# Reshaping a nanobody against an acylphosphatase

The target is an acylphosphatase from the Parcubacteria group.

Target sequence: MEIEEVRCIVSGKVQGVFYRDFVVKHARHLALAGYVRNAPDFKVEVVAQGYRDKLEKLVEHLRKGPFLARVSKVDVEWQEPSEKLGSFVVVF

Starting nanobody: EVQLVESGGGLVQPGGSLRLSCAASGRTFSDLDLAWYRQAPGKGRELVAGIDTSGFPAYADSVKGRFTISRDNAKNTLYLQMNSLRPEDTAVYYCVAVNKTRPGPGSDGYRNEEYWGQGTLVTVSS

In silico complex, binder last:
């Protein structure tokens, strides 16, 4: 098994709905490294590193979103890890 | 169809505690994201706390460390334990359940079906 990296841009009603906390909790439960942050145009960016099956589970959580979040699109880009990321955190 | 009934509201002094409950009928809670919203007089509804289907809780900054959300799927009940209550916690508290379904293979997002209770009043006053 090898470590992979995914970058996701999440669109919709995803700010002000506990979205970043939701991402951190699930990513940590899945033992993934990386970060989540608010991105321009009221979007959310997620970069995660780990095993492919765990990353795919995280992406499905991103599509679902928590509570009253309304996710309209998740742009998913699989890429080579450029640097090893630390424990999953919110970045401001 | 899901019907939600809140209980446990009332009058309490500052520093006091209350436990809100929300009972569901018509459908089990196990597949639903659950949340508490509140609405203070003259203000909009705000998200207080949520707990997803995996049991992961989240809280508004204004209530972290004082409120605890929990769910009992066997009893179809959502709880909010409110400690160290302050006058600014005065509001009508609403139980909310959300069913999220994937519309189809080509969809990037889920569809929300929202169910709201009628609310229970919490008043924090001396």
């Amino acid at each position: 098994m090898e470590i992979e990296e995914v970058r996701c841009i999440v669109s919709g009603k995803v700010q002000g709905v506990f979205y970043r906390d939701f991402v951190v909790k699930h990513a940590r439960h899945l033992a993934l490294a990386g970060y989540v942050r608010n991105a321009p145009d009221f979007k959310v960016e997620v970069v995660a590193q780990g095993y492919r099956d765990k990353l795919e589970k995280l992406v499905e959580h991103l599509r679902k979103g928590p509570f009253l979040a309304r996710v309209s699109k998740v742009d998913v880009e699989w890429q080579e890890p450029s640097e090893k990321l630390g424990s999953f955190v919110v970045v401001f | 169809e899901v019907q939600l009934v809140e209980s446990g509201g009332g009058l309490v002094q500052p520093g006091g505690s209350l436990r809100l409950s929300c009972a569901a009928s018509g459908r089990t809670f196990s597949d639903l994201d659950l949340a508490w919203y509140r609405q203070a007089p003259g203000k909009g509804r705000e998200l207080v706390a949520g707990i997803d289907t995996s049991g992961f809780p989240a809280y508004a900054d204004s209530v972290k460390g004082r409120f605890t959300i929990s769910r009992d799927n066997a009893k179809n009940t959502l709880y909010l334990q409110m400690n160290s209550l302050r006058p600014e916690d005065t509001a009508v508290y609403y139980c909310v359940a959300v069913n999220k379904t994937r519309p189809g293979p080509g969809s990037d997002g889920y569809r929300n079906e929202e169910y709201w209770g009628q609310g229970t009043l919490v008043t924090v006053s001396s």

The site centers on a target loop that exposes hydrophobic Phe67 and Leu68 and offers backbone groups for hydrogen bonding. Nearby lie Val17 and Phe18, a helix bearing Asp21, Phe22 and Lys25, and the basic Arg63, Lys64 and Arg70. The nanobody starts with its CDR2 loop against that helix, while CDR1, CDR3 and the framework surround the central loop.

All structures and outcomes here are computed rather than measured, reflecting how a structure prediction model rates each interface. Numbering is sequential along each chain, not by an antibody scheme. Every mutation is in the nanobody, and each mutant is compared with its parent, the best design so far.

## 1. Phe56Met, Pro57Leu, Tyr59Leu

Predicted binding is essentially unchanged by Phe56Met, Pro57Leu and Tyr59Leu. In CDR2, methionine covers the same target residues as phenylalanine: Lys25, His26 and His29. Position 57 hydrogen-bonds to target Lys25 through its backbone, so the bond survives a new side chain. The starting design remains the parent.

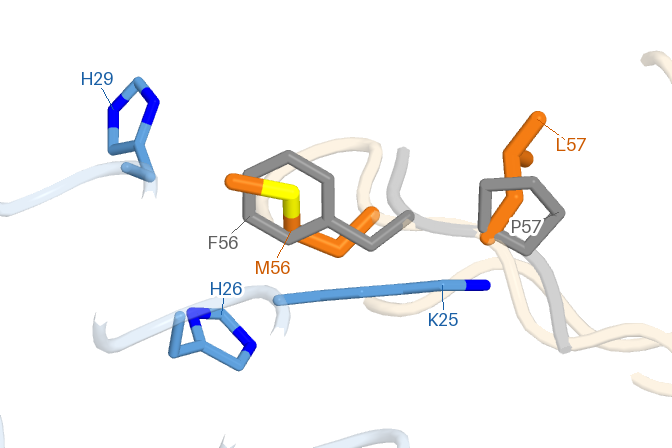
Phe56Met and Pro57Leu beside target Lys25, His26 and His29, with old side chains gray, new ones orange and target residues blue. Throughout, dashed lines are the polar contacts of just the one model drawn; the text follows the consensus of the predictions, so the two can differ.

## 2. Leu34Met, Asp108Ser, Asn112Val

Leu34Met, Asp108Ser and Asn112Val give a far poorer predicted binder. In the parent's CDR3, Asp108 and Asn112 hydrogen-bond to the target backbone at Val74 and Ala69, respectively. Serine is shorter and valine's side chain cannot hydrogen-bond, so both links may fail, but the mutant cannot be placed reliably enough to tell.

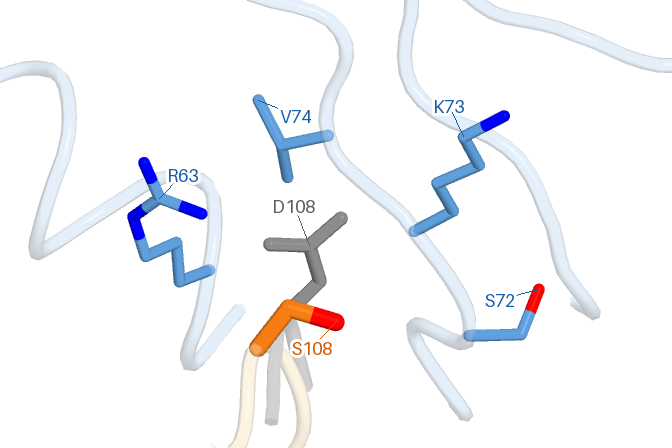
Asp108Ser with target Arg63, Ser72, Lys73 and Val74.

## 3. Leu34Tyr, Phe56Trp, Gly109Leu

Together, Leu34Tyr, Phe56Trp and Gly109Leu are computed to be favorable, and this mutant becomes the parent. Trp56 keeps target Lys25 but trades His26 and His29 for Asp21, Phe22 and Phe67, its larger ring bridging helix and loop. Leu109 reaches target Ser72, and nanobody Asp52 gains a salt bridge to Lys25. Tyr34, in CDR1, only grazes Phe67. The added packing plausibly helps, though no single mutation can be credited.

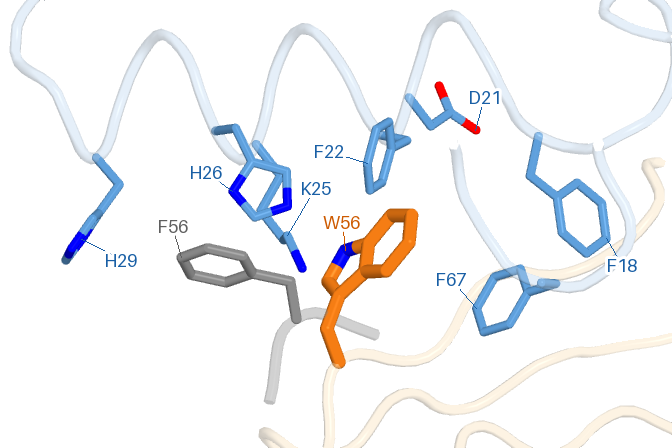
Phe56Trp among target Asp21, Phe22, Lys25, His26, His29 and Phe67.

## 4. Asp33Ser, Trp56Phe, Leu109Gly

With Asp33Ser, Trp56Phe and Leu109Gly, predicted binding stays about level, so the parent is kept. Phe56 retains only target Lys25, and Gly109 loses Ser72. Meanwhile, nanobody Ala35 and Leu47 gain contact with target Phe67 and Leu68, respectively, perhaps offsetting those losses.

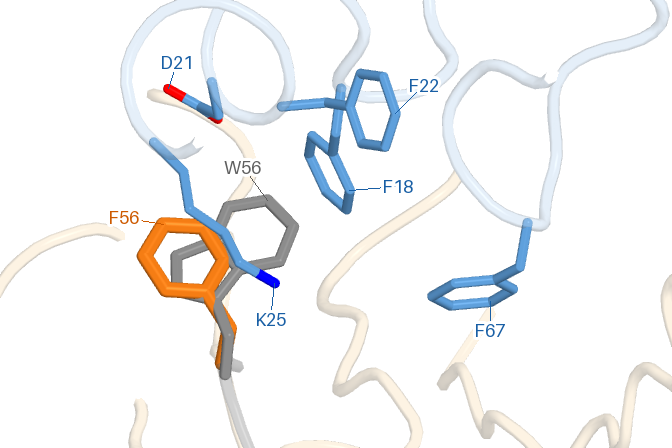
Trp56Phe near target Phe18, Asp21, Phe22, Lys25 and Phe67.

## 5. Gly50Leu, Tyr59Met, Val96Asp

The combination of Gly50Leu, Tyr59Met and Val96Asp is computed to be strongly unfavorable. Leu50, in CDR2, meets target Phe18, Phe67 and Leu68, but nanobody positions 37, 96 and 98 lose their packing against Leu68. New bulk may crowd this hydrophobic patch, and a charged aspartate is probably a poor neighbor for it.

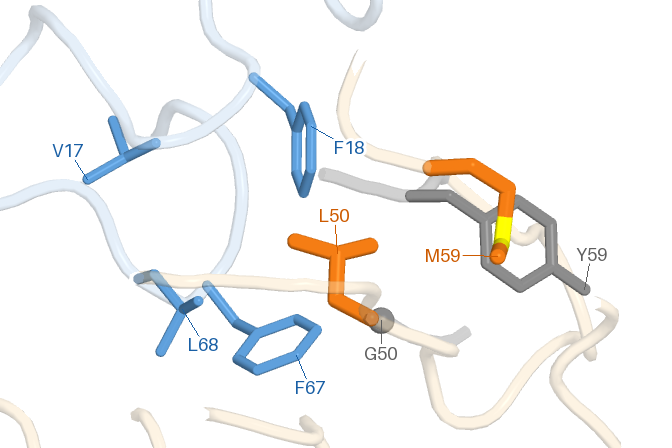
Gly50Leu and Tyr59Met with target Val17, Phe18, Phe67 and Leu68.

## 6. Asp108Ser, Glu114Gln

The Asp108Ser, Glu114Gln mutant is a poorer predicted binder. Both CDR3 positions keep their packing, but neutral Gln114 loses the salt bridge to target Arg70, and Ser108 removes a negative charge beside target Arg63. Weaker attraction to this basic surface is a likely cause.

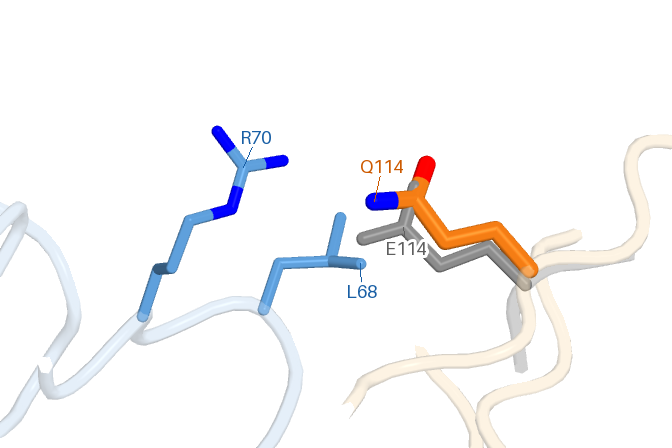
Glu114Gln beside target Leu68 and Arg70.

## 7. Ser54Phe, Asn112His

Pairing Ser54Phe with Asn112His yields a much poorer predicted binder. His112 rests against target Arg70 instead of bonding to the Ala69 backbone. In CDR2, Phe54 and Trp56 now touch target His26, while Trp56 leaves Asp21 and Phe22 and nanobody Asp52 loses its salt bridge. Either larger side chain could be responsible.

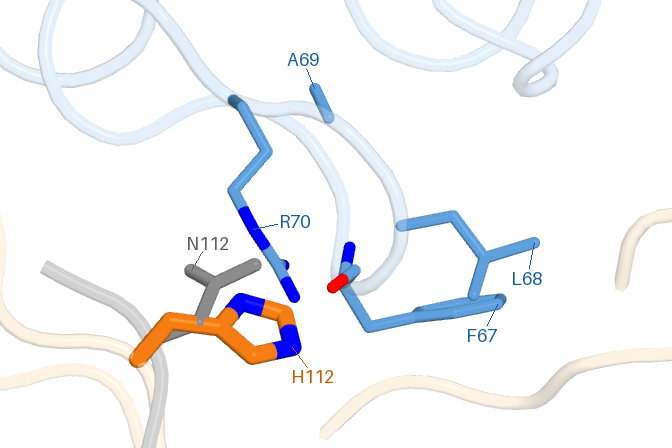
Asn112His alongside target Phe67, Leu68, Ala69 and Arg70.

## 8. Ala58Phe, Tyr110Asp

Ala58Phe and Tyr110Asp are computed to be highly unfavorable, and no dependable model of the complex emerges. In the parent, small Ala58 sits against target Phe18 and Phe67, where a ring may not fit. Tyr110 lies along target Arg63 and Lys64 and hydrogen-bonds to Glu60, which an aspartate might repel.

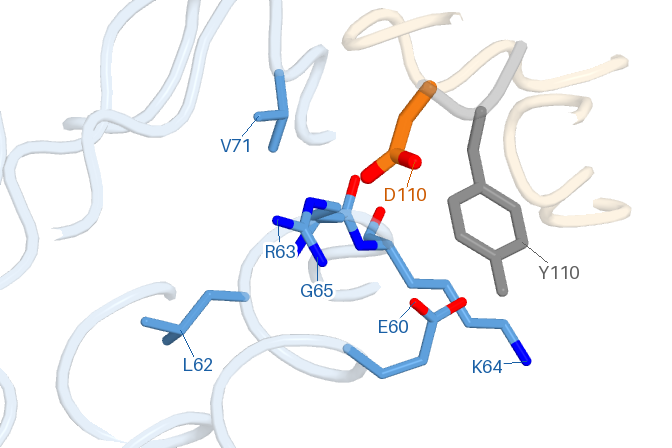
Tyr110Asp, laid onto the parent's pose, near target Glu60, Arg63 and Lys64.

## 9. Gly50Leu, Asn112Val

Gly50Leu with Asn112Val makes a far poorer predicted binder. Leu50 again presses against target Phe18 and Phe67, while Val112 swaps the hydrogen bond to target Ala69 for contact with Arg70. Crowding and a lost polar anchor are both plausible, but neither mutation is tested alone.

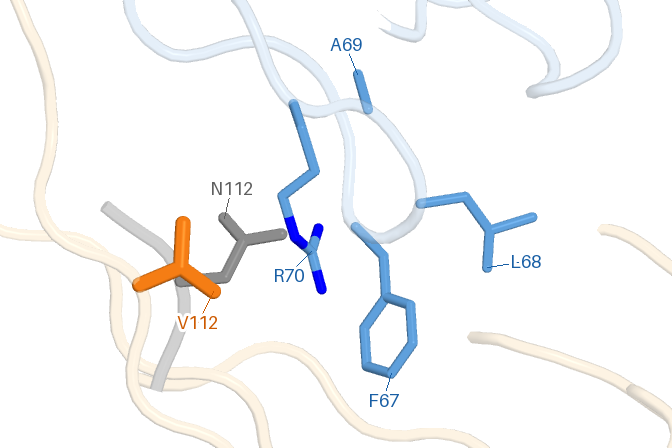
Asn112Val beside target Phe67, Leu68, Ala69 and Arg70.

## 10. Asp33Ser, Pro57Thr, Asp108Pro

Asp33Ser, Pro57Thr and Asp108Pro give a better predicted binder, which becomes the parent. Ser33 keeps CDR1 against target Phe67, while Thr57 and Pro108 make no lasting contact. As in mutant 4, which also carries Ser33, nanobody Ala35 and Leu47 gain Phe67 and Leu68, although nanobody Val96 and Val98 release Leu68. A small, uncharged residue may suit the aromatic ring better than aspartate.

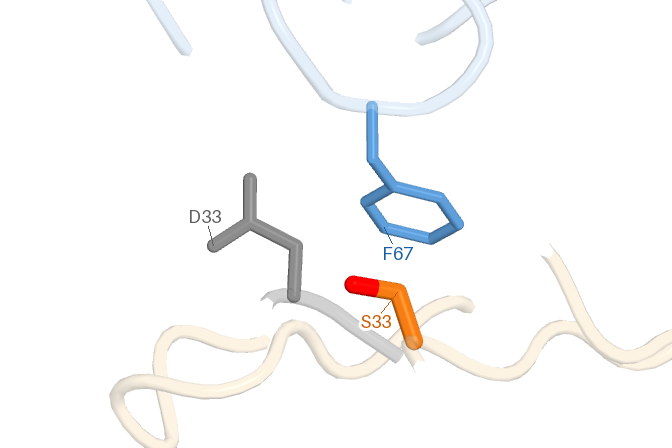
Asp33Ser next to target Phe67.

## 11. Tyr34Leu, Trp56Phe, Asn99Leu

Together, Tyr34Leu, Trp56Phe and Asn99Leu are computed to be unfavorable. The smaller ring at 56 holds target Asp21 and Lys25 but loses Phe22 and Pro66, which may contribute. Position 34 still only brushes target Phe67, and position 99 has no stable target partner before or after.

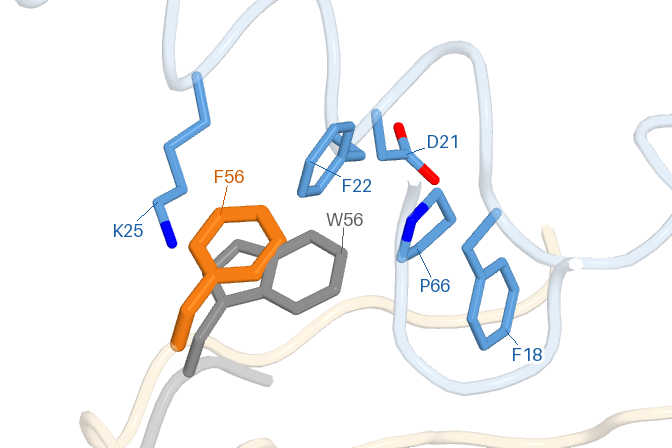
Trp56Phe with target Phe18, Asp21, Phe22, Lys25 and Pro66.

## 12. Tyr59Phe, Arg102Asn, Glu114Thr

Tyr59Phe, Arg102Asn and Glu114Thr are computed to be roughly neutral, and the parent stays. Positions 59 and 102 remain peripheral. Thr114 gives up a salt bridge, made in this parent with target Lys13, suggesting that this pairing is dispensable.

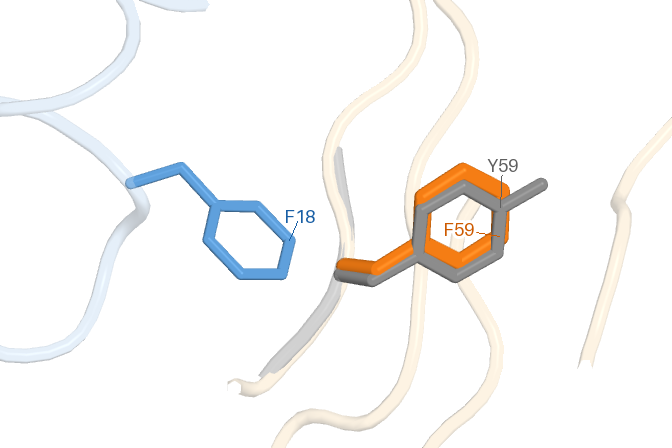
Tyr59Phe near target Phe18.

## 13. Tyr34Leu, Trp56Phe, Leu109Gly

Combining Tyr34Leu, Trp56Phe and Leu109Gly produces a much poorer predicted binder. Phe56 again loses target Phe22 and Pro66. Neither residue at 109 touches the target consistently, so contacts do not explain why the drop exceeds that of mutant 11. Mutant 4 tolerates Phe56 and Gly109 while keeping Tyr34, hinting at an indirect role for the tyrosine, although that mutant also introduces Ser33.

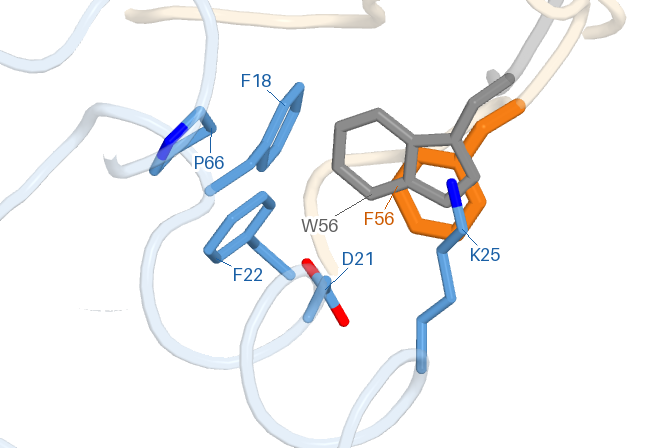
Trp56Phe among target Phe18, Asp21, Phe22, Lys25 and Pro66.

## 14. Ser33Thr, Ile51Ala, Asn112Gln

The mutant carrying Ser33Thr, Ile51Ala and Asn112Gln is a poorer predicted binder. The longer Gln112 bonds to the backbone of target Leu68 and leans on Arg70, and Thr33 keeps Phe67. However, nanobody Ala35 and Asp52 lose Phe67, and Leu47 loses Leu68. Rearranged packing may outweigh the new hydrogen bond.

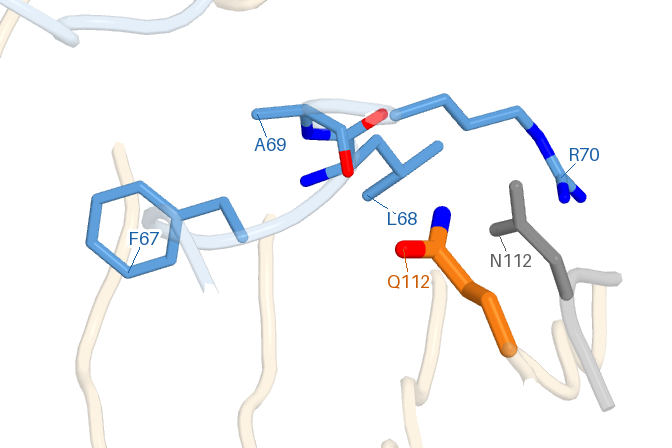
Asn112Gln with target Phe67, Leu68, Ala69 and Arg70.

## 15. Asn99Leu, Pro103Leu

Asn99Leu and Pro103Leu are computed to be favorable, and both pass into the new parent. Neither CDR3 position holds a target contact before or after, so the contacts offer no explanation. An effect on the loop's own shape is possible.

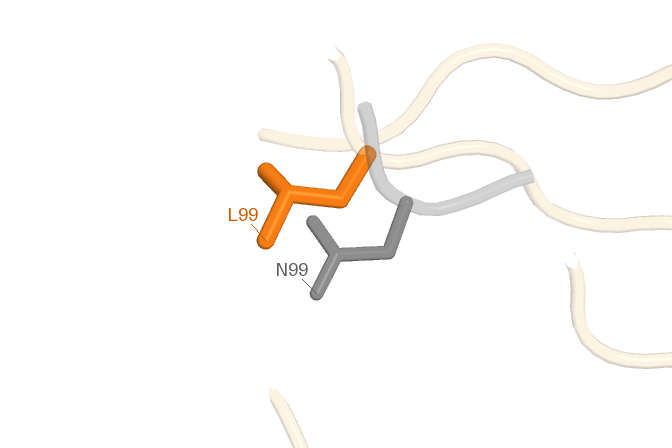
Asn99Leu, with no target residue close enough to be drawn.

## 16. Ala35Ser, Lys100Arg, Tyr110Pro

With Ala35Ser, Lys100Arg and Tyr110Pro, the nanobody is a far poorer predicted binder. Arg100, in CDR3, keeps lysine's hydrogen bonds to the target backbone at Lys64 and Ala69 and adds Gly65 and Pro66. Yet Pro110 loses the tyrosine's contact with Lys64 and may distort CDR3, while Ser35 brings a hydroxyl to hydrophobic Phe67. More hydrogen bonds need not mean better predicted binding.

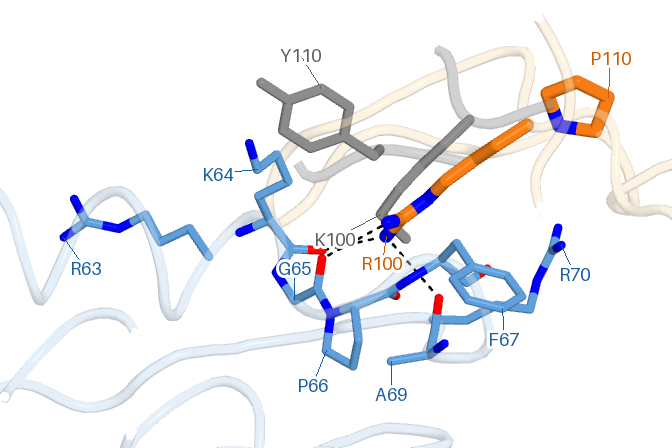
Lys100Arg and Tyr110Pro near target Lys64, Gly65, Pro66, Phe67 and Ala69.

## 17. Ala35Asn, Glu114Ile

Ala35Asn plus Glu114Ile is computed to be unfavorable. Ile114 gains target Leu68, but nanobody Leu47 loses it, and nanobody Asn112 loses a hydrogen bond to the Phe67 backbone. Asn35 still touches Phe67, where, like serine, it may be too polar.

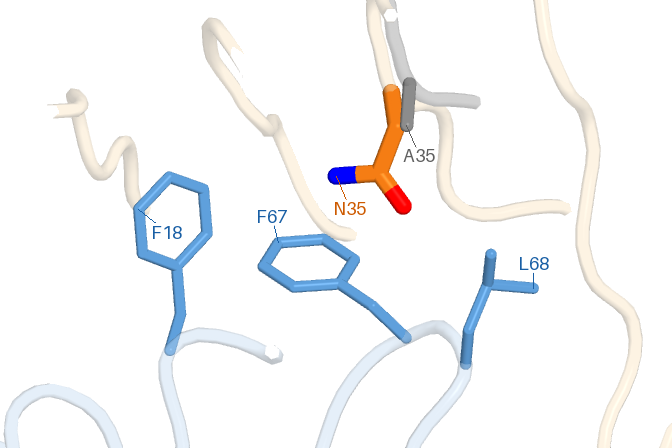
Ala35Asn beside target Phe18, Phe67 and Leu68.

## The final design and what the target wants

The best design is mutant 15, a far better predicted binder than the start. It carries Asp33Ser, Leu34Tyr, Phe56Trp, Pro57Thr, Asn99Leu, Pro103Leu, Asp108Pro and Gly109Leu.

Final nanobody: EVQLVESGGGLVQPGGSLRLSCAASGRTFSDLSYAWYRQAPGKGRELVAGIDTSGWTAYADSVKGRFTISRDNAKNTLYLQMNSLRPEDTAVYYCVAVLKTRLGPGSPLYRNEEYWGQGTLVTVSS

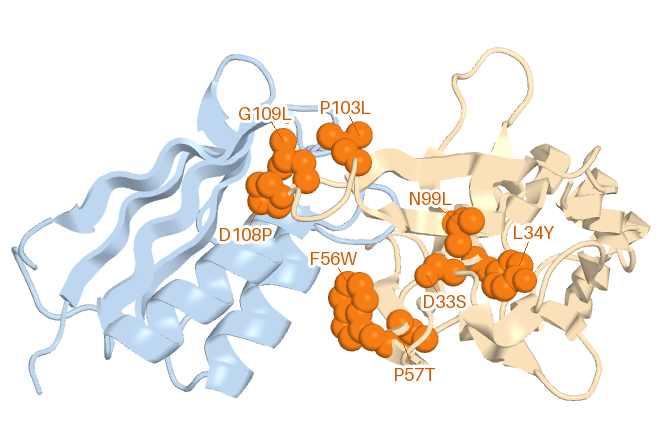
The final complex, with the target pale blue, the nanobody pale orange and side chains that differ from the start as orange spheres.

The predictions favor a close, largely nonpolar fit around target Phe18, Phe67 and Leu68. The nanobody supplies it with small residues (Ser33, Ala35, Gly50 and Ala58) and larger hydrophobic ones (Tyr37, Leu47 and Val98). Against the target helix, they favor the broad ring of Trp56, in the company of Tyr34 and Leu109. In CDR3, they favor Lys100 and Asn112 hydrogen-bonding to the target loop's backbone, with aromatic Tyr110 against target Lys64.

Because mutations come in groups, warnings about single positions are inferences. Still, the predictions favor avoiding bulk at nanobody positions 50, 54 and 58, polar side chains at 35, charge at 96, and replacement of Tyr110 or Asn112.